# Side-chain swaps in a minibinder against a hotdog fold thioesterase

The target is a hotdog fold thioesterase from Bacteroidota.

Target sequence: MADSKKIWYADPTVESIEWMNANTLADSLHIRVTEIGSDYIKGTMPVDGRTKQPFGLLHGGASVALAETLGSIASFLMVNPDLFIGVGIEINANHIKAVTGGTVTGICKPIHAKGMNHIWEIRIFNDAEELVCISRFTCTIVSKARMLGK

Starting binder: SNKKYSFDEIIDIFKNMVEVFGDDDADEDDVVKIVYKYKKKGFDNEDNIKELRKEMKKFIKNLSDEYLEDVFDKVFRRQ

The two are predicted to dock like this:
């Protein structure tokens, strides 16, 4: 039984958040958010020269960058952006299957998205929909005024 | 930023803060009643704002007092 109640502060769309990638690591790796559901977000990253390690496999660190990007966006979407921002505190990942090409898709869902510390689960899949990486990301919520002087 | 918040925006801000930083059993309707109570008393009276902050703290237990003060300064400070 699916819970369709949205968890986000507002009504985000893929278009409304595209600005978050400009001139960032996500842009450099061609990470794109492709779907925002009621309690998840999905994003993609190509497996090519920008994201591969020396032996032609998807770099584990690129997978972690995808995971952290999705979790950071998810935490940002949970709170009023005039008042708060999220800051990454910890990320871990287990790399389960090698990937040699195509595209990987990350799905970010909440483990705990309440209070000052949000914990996200990011599962990353290959084109055959096989799990290739599982990650957990901890994001802490801070006062925007104190962090950015705004 | 010297943004002035409308009453509807203030309601949305406190509802979200209770949803994110409050206990799981916090009631959204109680938040609305409290904010409306202090709208009637006047947001331009510092004693009223202090009392509103005290009442909101009961619902927003997982946010530090320092951050709650930051929110109140931003939302209610006249600049």
């Amino acid at each position: 039984m699916a819970d369709s109640k949205k968890i986000w502060y507002a009504d985000p769309t893929v278009e409304s958040i595209e600005w978050m990638n400009a001139n960032t690591l996500a842009d450099s790796l061609h990470i794109r958010v492709t779907e925002i559901g009621s309690d998840y977000i999905k994003g993609t990253m190509p497996v090519d020269g920008r994201t591969k390690q020396p032996f032609g496999l998807l770099h584990g660190g690129a997978s972690v960058a995808l995971a952290e990007t999705l979790g950071s966006i998810a935490s940002f979407l949970m709170v009023n952006p005039d008042l708060f921002i999220g800051v990454g505190i910890e990320i871990n990942a287990n790399h389960i299957k090698a990937v040699t090409g195509g595209t990987v898709t990350g799905i970010c869902k909440p483990i705990h998205a309440k209070g000052m510390n949000h914990i996200w689960e990011i599962r990353i899949f290959n084109d055959a929909e096989e799990l290739v990486c599982i990650s957990r990301f901890t994001c802490t919520i801070v006062s925007k005024a104190r962090m950015l002087g705004k | 930023s010297n943004k002035k918040y409308s009453f509807d925006e203030i309601i949305d801000i406190f509802k979200n803060m209770v949803e994110v930083f409050g206990d799981d059993d916090a009631d959204e309707d109680d938040v609305v009643k409290i904010v409306y109570k202090y709208k009637k008393k006047g947001f331009d009276n510092e004693d009223n704002i202090k009392e509103l902050r005290k009442e909101m703290k009961k619902f927003i237990k997982n946010l530090s007092d320092e951050y709650l003060e930051d929110v109140f300064d931003k939302v209610f400070r006249r600049q």

All structures and binding effects are computational predictions, and none is measured experimentally.

## 1. Lys3Gln and Asp70Arg

Calculations indicate that Lys3Gln with Asp70Arg disfavors complex formation relative to the template, meaning the best design so far. The swaps remove a charge from a binder loop and reverse one in helix 4. Neither design docks reliably, so contacts cannot explain the result, and the starting binder remains the template.

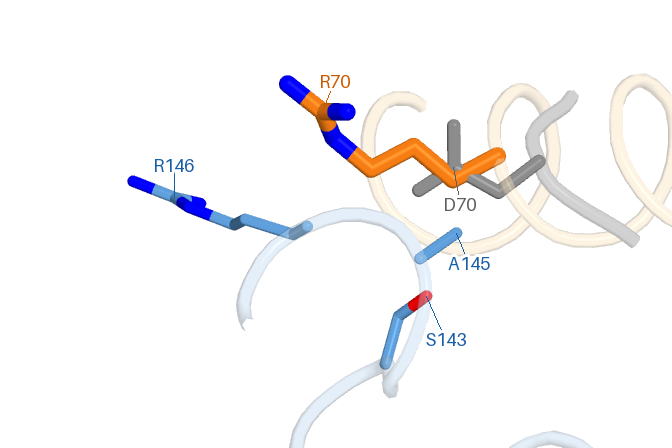
Asp70Arg with target Ser143, Ala145 and Arg146; close-ups show the old side chain in gray, the new in orange and target residues in blue. Dashes in these pictures mark polar contacts in a single prediction; a bond that most other predictions lack is treated as absent in the text.

## 2. Leu63Ile and Lys74Leu

The Leu63Ile/Lys74Leu mutant is predicted to bind about as well as the template. Reshaping a hydrophobic loop residue and removing a charge from helix 4 leave the binding mode unresolved. Neither swap is kept.

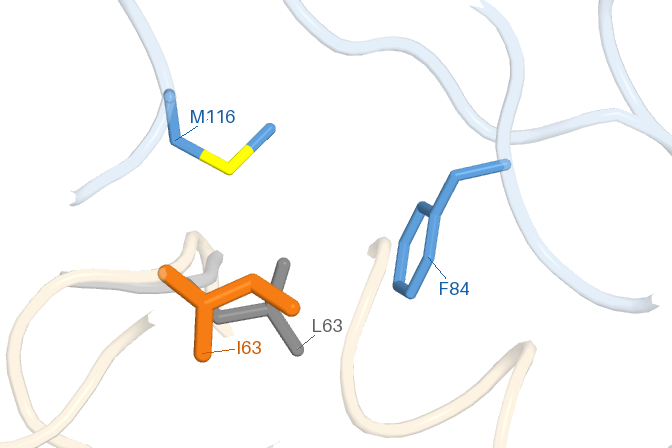
Leu63Ile with target Phe84 and Met116.

## 3. Val71Ile

Val71Ile is a predicted regression from the template. It adds one carbon to a branched side chain in helix 4, but there are no dependable contacts to interpret. Valine stays.

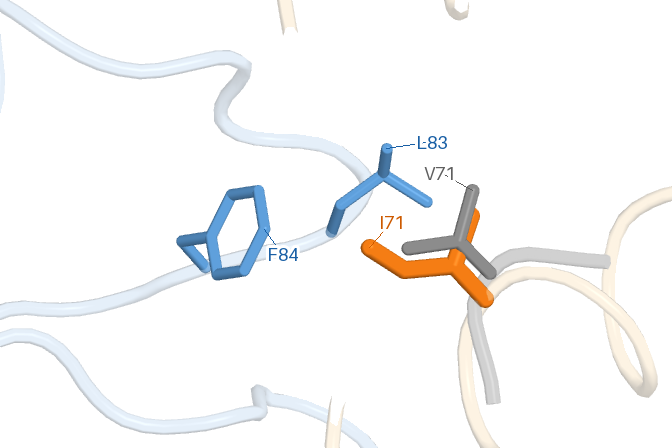
Val71Ile with target Leu83 and Phe84.

## 4. Asp12Ala

Calculations indicate that Asp12Ala is neutral toward complex formation. Alanine generally suits a helix better than aspartate, yet placing it in helix 1 yields no well-defined complex. The template is unchanged.

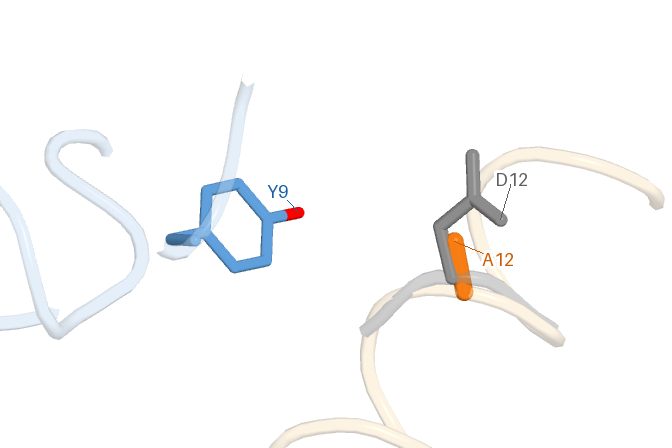
Asp12Ala with target Tyr9.

## 5. Asn16Glu

The Asn16Glu mutant is expected to bind less well. The swap puts a longer, acidic side chain on helix 1. Docking is uncertain with either residue, so the cause is unclear, and the mutant is dropped.

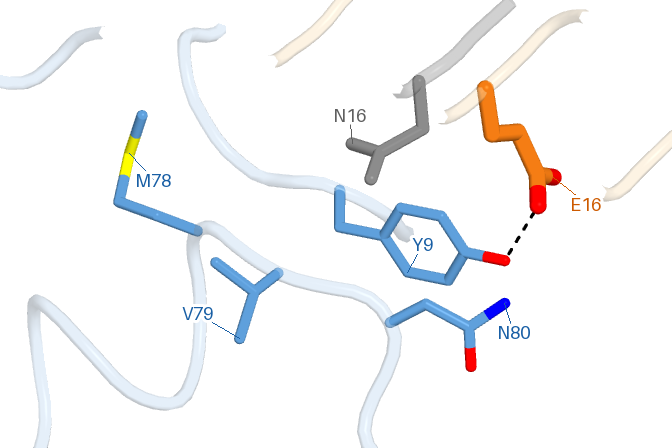
Asn16Glu with target Tyr9, Met78, Val79 and Asn80.

## 6. Asn16Ile

Asn16Ile is computed to be a step back from the template. Isoleucine trades a hydrogen-bonding amide for a branched hydrocarbon, again without a trustworthy interface to explain the loss. Asparagine is retained.

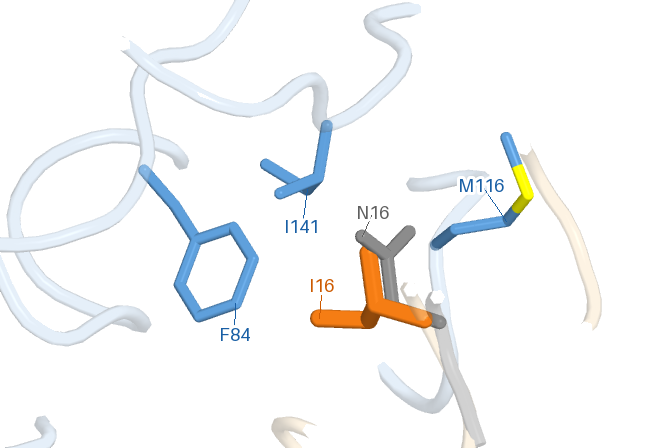
Asn16Ile with target Phe84, Met116 and Ile141, the old binder laid onto the new pose.

## 7. Lys74Pro

Calculations indicate that Lys74Pro disfavors complex formation. Proline lacks a backbone NH and may disturb helix 4, although neither design is placed firmly enough to test that idea. The swap is discarded.

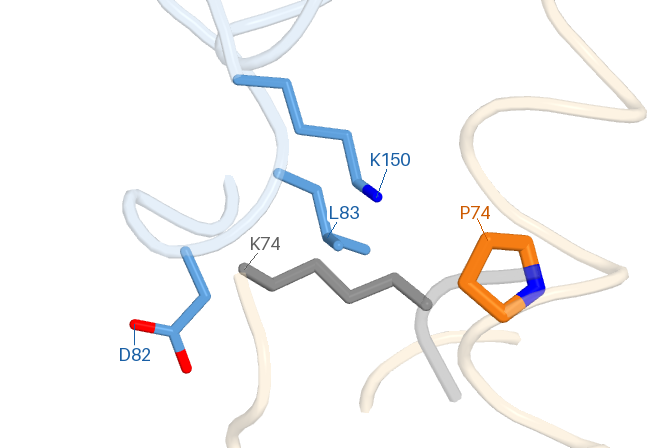
Lys74Pro with target Asp82, Leu83 and Lys150.

## 8. Val20Gln

The Val20Gln mutant is predicted to bind better and becomes the template. A well-defined complex appears, in which the backbone of binder Gln20, in helix 1, hydrogen bonds to the backbone of Gly115 in a target loop. Valine has the same backbone groups, so the side chain presumably helps indirectly, perhaps because a polar, flexible residue settles more easily beside that loop.

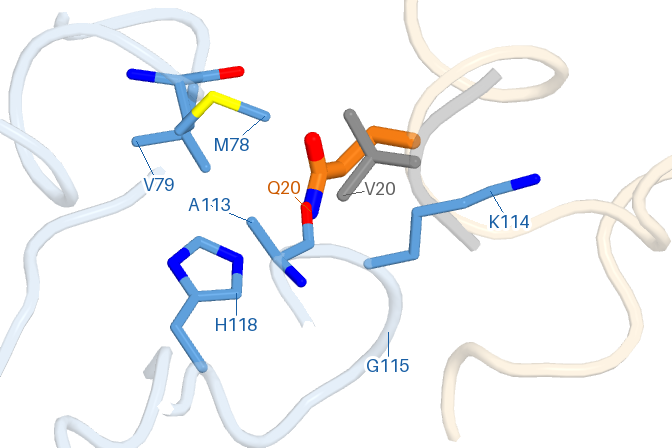
Val20Gln with target Met78, Val79, Ala113, Lys114, Gly115 and His118.

## 9. Glu19Gln and Leu63Ile

Glu19Gln with Leu63Ile brings no predicted change from the template. In helix 1, Glu19 makes a backbone hydrogen bond to target Lys114, whereas glutamine only grazes Lys114 and Ile7. Binder Leu63 rests against target Phe84 and Met116, and isoleucine keeps only Phe84. Binder Asp70 gains packing against target Arg146, possibly offsetting these losses. Neither swap is adopted.

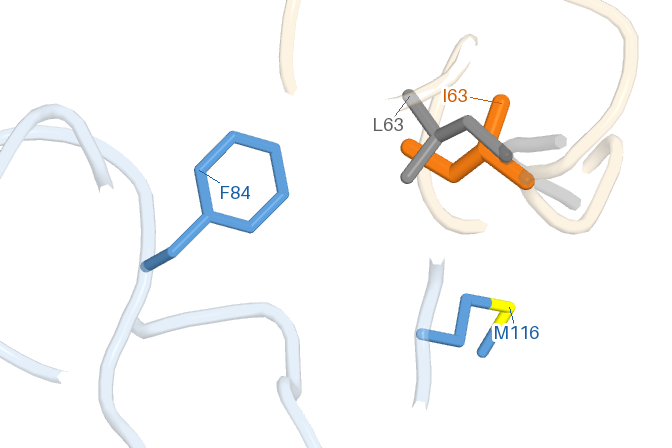
Leu63Ile with target Phe84 and Met116.

## 10. Asp24Gly and Asp70Met

Calculations indicate that Asp24Gly with Asp70Met disfavors complex formation. In the template, loop residue Asp24 forms a salt bridge with target Lys114, while Asp70 forms one with target Arg146 and both touches and hydrogen bonds to Ser143. The mutant no longer docks reliably. Removing two acids that face basic residues is a plausible cause, though their shares cannot be separated. Both aspartates stay.

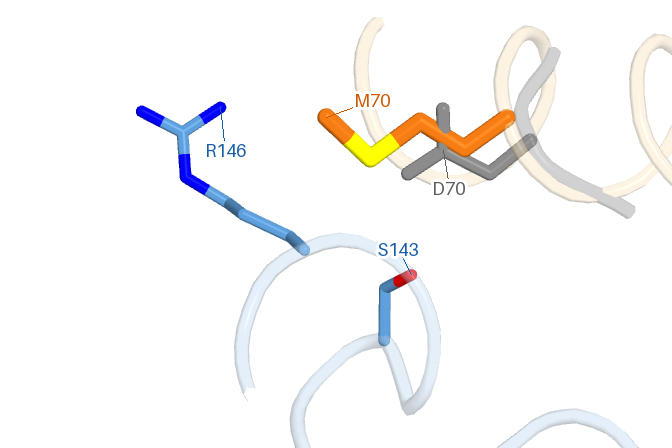
Asp70Met with target Ser143 and Arg146.

## 11. Asn16Arg

The Asn16Arg mutant is expected to bind better and is carried forward. Binder Asn16 lies against Tyr9 in a target loop, and arginine preserves this contact while adding a hydrogen bond to the Tyr9 backbone. Its reach and hydrogen-bond donors probably suit exposed backbone carbonyls, a role that neither glutamate nor isoleucine could fill.

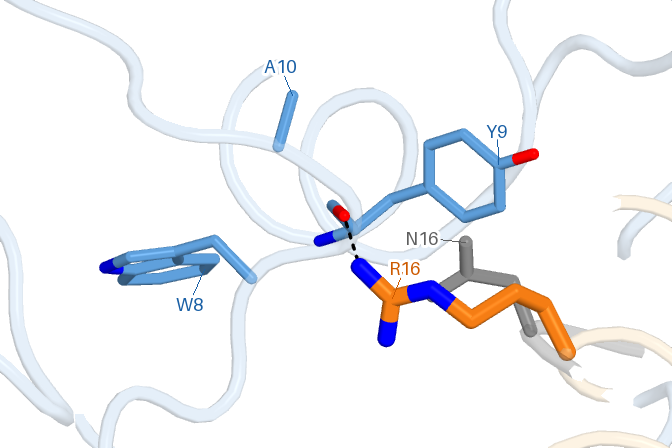
Asn16Arg with target Trp8, Tyr9 and Ala10.

## 12. Ile13Tyr and Arg16Ile

Ile13Tyr with Arg16Ile is a large predicted regression, and both are rejected. In the template, Ile13 of helix 1 lightly brushes target Tyr9, Asn80 and Leu83, while Arg16 packs and hydrogen bonds at Tyr9. The mutant has no dependable binding mode. Isoleucine cannot replace the arginine's side-chain bonding, and tyrosine may crowd its surroundings, but neither effect is isolated.

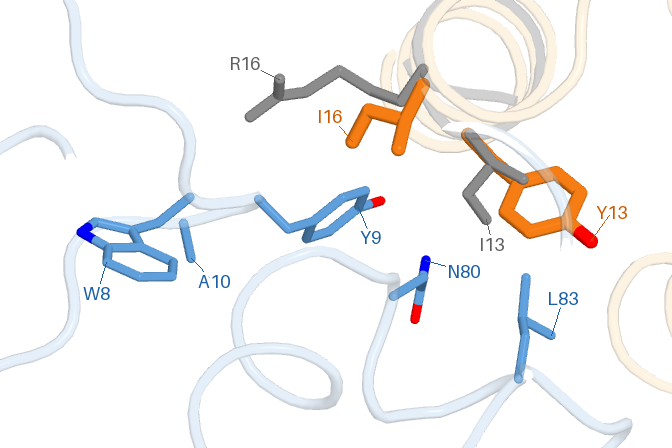
Ile13Tyr and Arg16Ile with target Trp8, Tyr9, Ala10, Asn80 and Leu83, the mutant laid onto the template's pose.

## 13. Ile13Glu

Calculations indicate that Ile13Glu strongly disfavors complex formation, so isoleucine stays. Glutamate replaces light contacts with hydrogen bonds to target Tyr9 and Asn80 and packing against Tyr9. Binder Met17 and Tyr67 gain contact with target Phe84, and Tyr67 bonds to the Ser143 backbone. However, binder Tyr5 loses its hydrogen bond to target Asp82, and binder Asp70 its packing against Ser143.

These contacts do not readily explain so large a drop. Partly burying a charge near target Leu83 may cost more than the new bonds return.

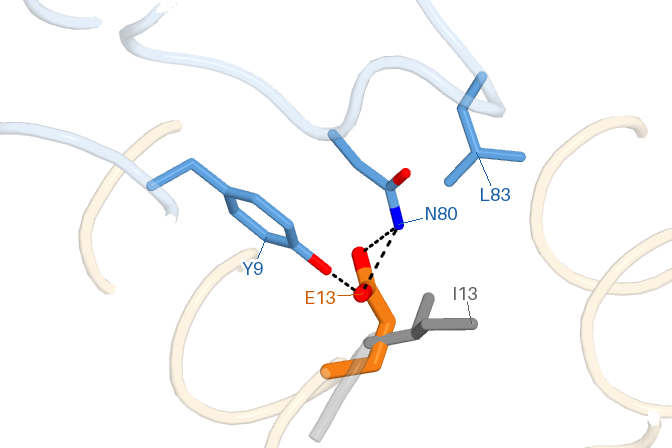
Ile13Glu with target Tyr9, Asn80 and Leu83.

## 14. Gln20Trp and Tyr67Trp

The Gln20Trp/Tyr67Trp mutant is predicted to bind far worse and is set aside. The template's Gln20 touches target Val79 and hydrogen bonds to His118 and the backbones of Ala113 and Gly115. Its Tyr67, in helix 4, lies against target Met116, Val142, Ser143 and Arg146. With two tryptophans the docking becomes uncertain, suggesting that at least one site cannot accommodate so bulky a ring.

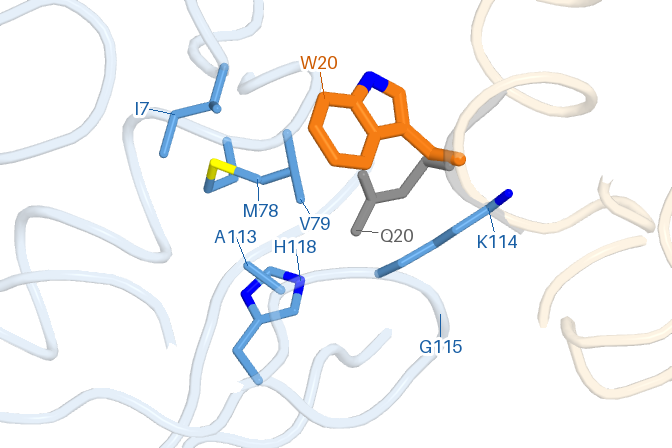
Gln20Trp with target Ile7, Met78, Val79, Ala113, Lys114, Gly115 and His118.

## 15. Leu63Arg and Glu66Asp

Leu63Arg with Glu66Asp is computed to fall far behind the template, which is retained. Binder Leu63 covers target Phe84 and Met116, while Glu66 in helix 4 contacts target Arg146 and makes a backbone hydrogen bond to it. The mutant lacks a well-defined complex. A charge on that hydrophobic patch is a likely liability, although shortening the acid may also contribute.

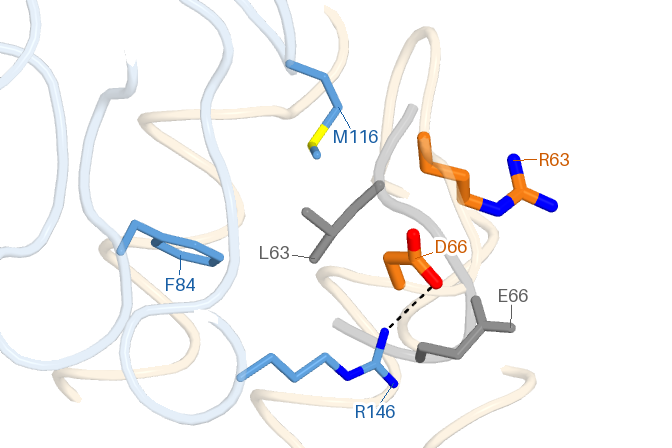
Leu63Arg and Glu66Asp with target Phe84, Met116 and Arg146.

## 16. Tyr5Phe

Calculations indicate that Tyr5Phe disfavors complex formation. Tyr5, in a binder loop, hydrogen bonds to target Asp82, which phenylalanine only skims. Binder Glu19 also loses its backbone hydrogen bond to target Lys114. The hydroxyl is the only group removed, so it appears useful in this template, and tyrosine is kept.

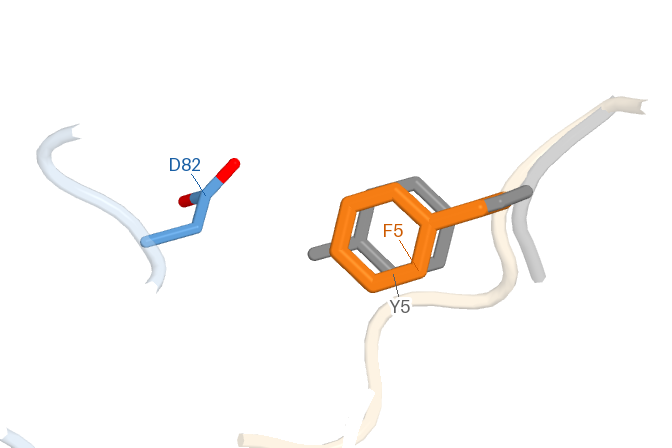
Tyr5Phe with target Asp82.

## 17. Glu19Tyr and Tyr67His

The Glu19Tyr/Tyr67His mutant is expected to bind better and becomes the template. Binder Tyr19 lies against target Lys114 in place of glutamate's backbone hydrogen bond. The smaller His67 gives up target Arg146, keeps Met116, Val142 and Ser143, and adds a hydrogen bond to the Ser143 backbone. Either swap could account for the gain.

Elsewhere, binder Asp12 now touches and hydrogen bonds to target Tyr9, and binder Ile13 settles against target Leu83. Binder Tyr5 and Arg16 lose their hydrogen bonds to target Asp82 and Tyr9, respectively, and binder Asp24 loses its salt bridge to target Lys114. Those links therefore seem dispensable in this arrangement.

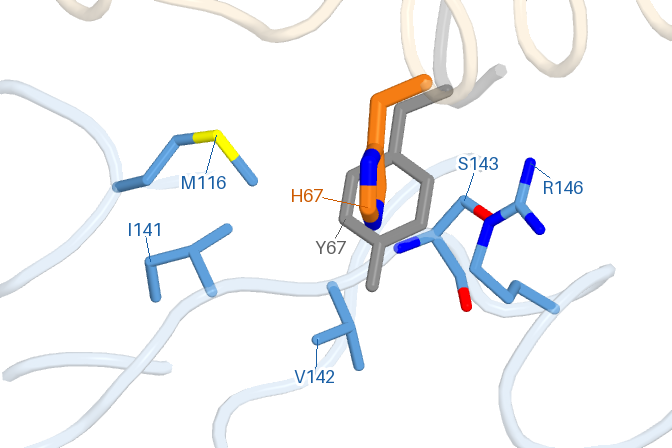
Tyr67His with target Met116, Ile141, Val142, Ser143 and Arg146.

## 18. Gln20Asn and Asp30Glu

Gln20Asn with Asp30Glu is a predicted improvement on the template, and both are kept. Binder Gln20 touches target Met78 and hydrogen bonds to His118 and the Ala113 backbone. The shorter asparagine instead bonds to the Met78 backbone, preserving the backbone link to Gly115. Position 30, in binder helix 2, has no lasting target contact with either acid. A better fit at position 20 is thus the likelier explanation, though it is not tested alone.

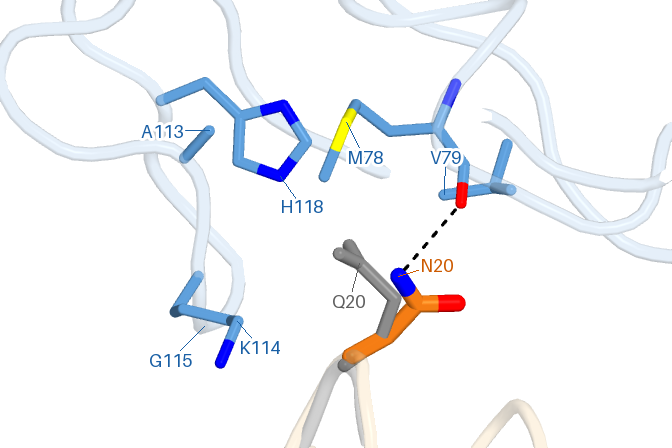
Gln20Asn with target Met78, Val79, Ala113, Lys114, Gly115 and His118.

## 19. Lys3Ser and Arg16Tyr

Calculations indicate that Lys3Ser with Arg16Tyr strongly disfavors complex formation, and neither is retained. Serine abolishes the salt bridge from binder Lys3 to target Asp82. Binder Arg16, which by now touches target Tyr9 and bonds to the Ile7 and Met78 backbones, gives way to a ring that contacts Tyr9, Val79, Asn80 and Phe84 and bonds to the Asn80 backbone.

Binder Asp12 also loses its hold on target Tyr9, and binder Asn20 its bond to target Met78. The broader packing apparently cannot make up for the lost polar links, though the blame cannot be assigned to one swap.

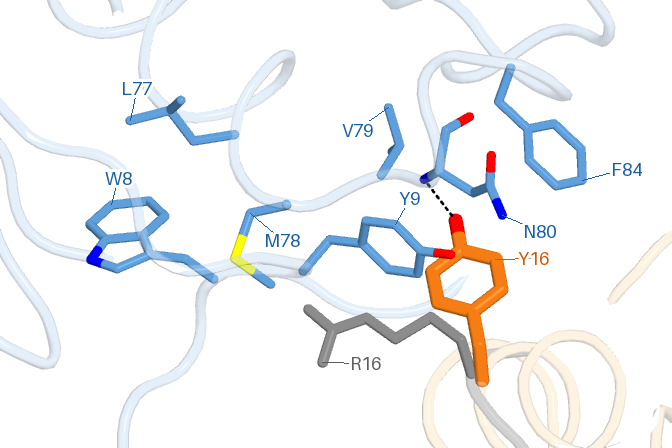
Arg16Tyr with target Trp8, Tyr9, Leu77, Met78, Val79, Asn80 and Phe84.

## The final design and what the target favors

The best design is mutant 18, which carries Asn16Arg, Glu19Tyr, Val20Asn, Asp30Glu and Tyr67His. It has a well-defined modelled interface and is predicted to bind far better than the starting binder.

Final binder: SNKKYSFDEIIDIFKRMVYNFGDDDADEDEVVKIVYKYKKKGFDNEDNIKELRKEMKKFIKNLSDEHLEDVFDKVFRRQ

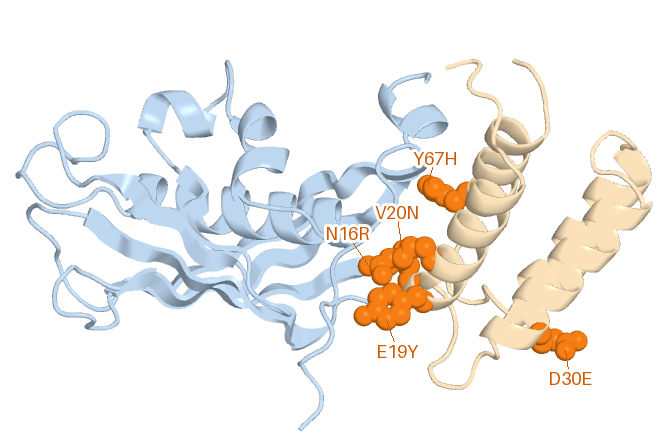
The final complex, with the target in pale blue, the binder in pale orange and side chains that differ from the start as orange spheres.

The predictions favor a hydrophobic center supplied by binder helices 1 and 4 and the loop at position 63. Binder Met17, Phe21, Leu63 and Val71 cover target Phe84, with Phe21 also reaching Gly115, Met116 and Ile141, and Leu63 reaching Met116. Binder Ile13 and Lys74 lie against target Leu83.

Around this center, they favor polar side chains that reach the target's backbone: a long donor, arginine, at binder position 16 for Ile7 and Met78; a small amide at 20, between Met78 and Gly115; and a compact ring, histidine, at 67 for Ser143. At the rim, binder Lys3 pairs with target Asp82, Asp12 with Tyr9, Tyr19 with Lys114, and Glu66 and Asp70 with Arg146.

The predictions argue against glutamate at binder position 13, glutamate or isoleucine at 16, and proline at 74. On the weaker evidence of paired swaps, they also discourage tyrosine at 13 or 16, tryptophan at 20 or 67, a charge at 63, and loss of Lys3 or Asp70.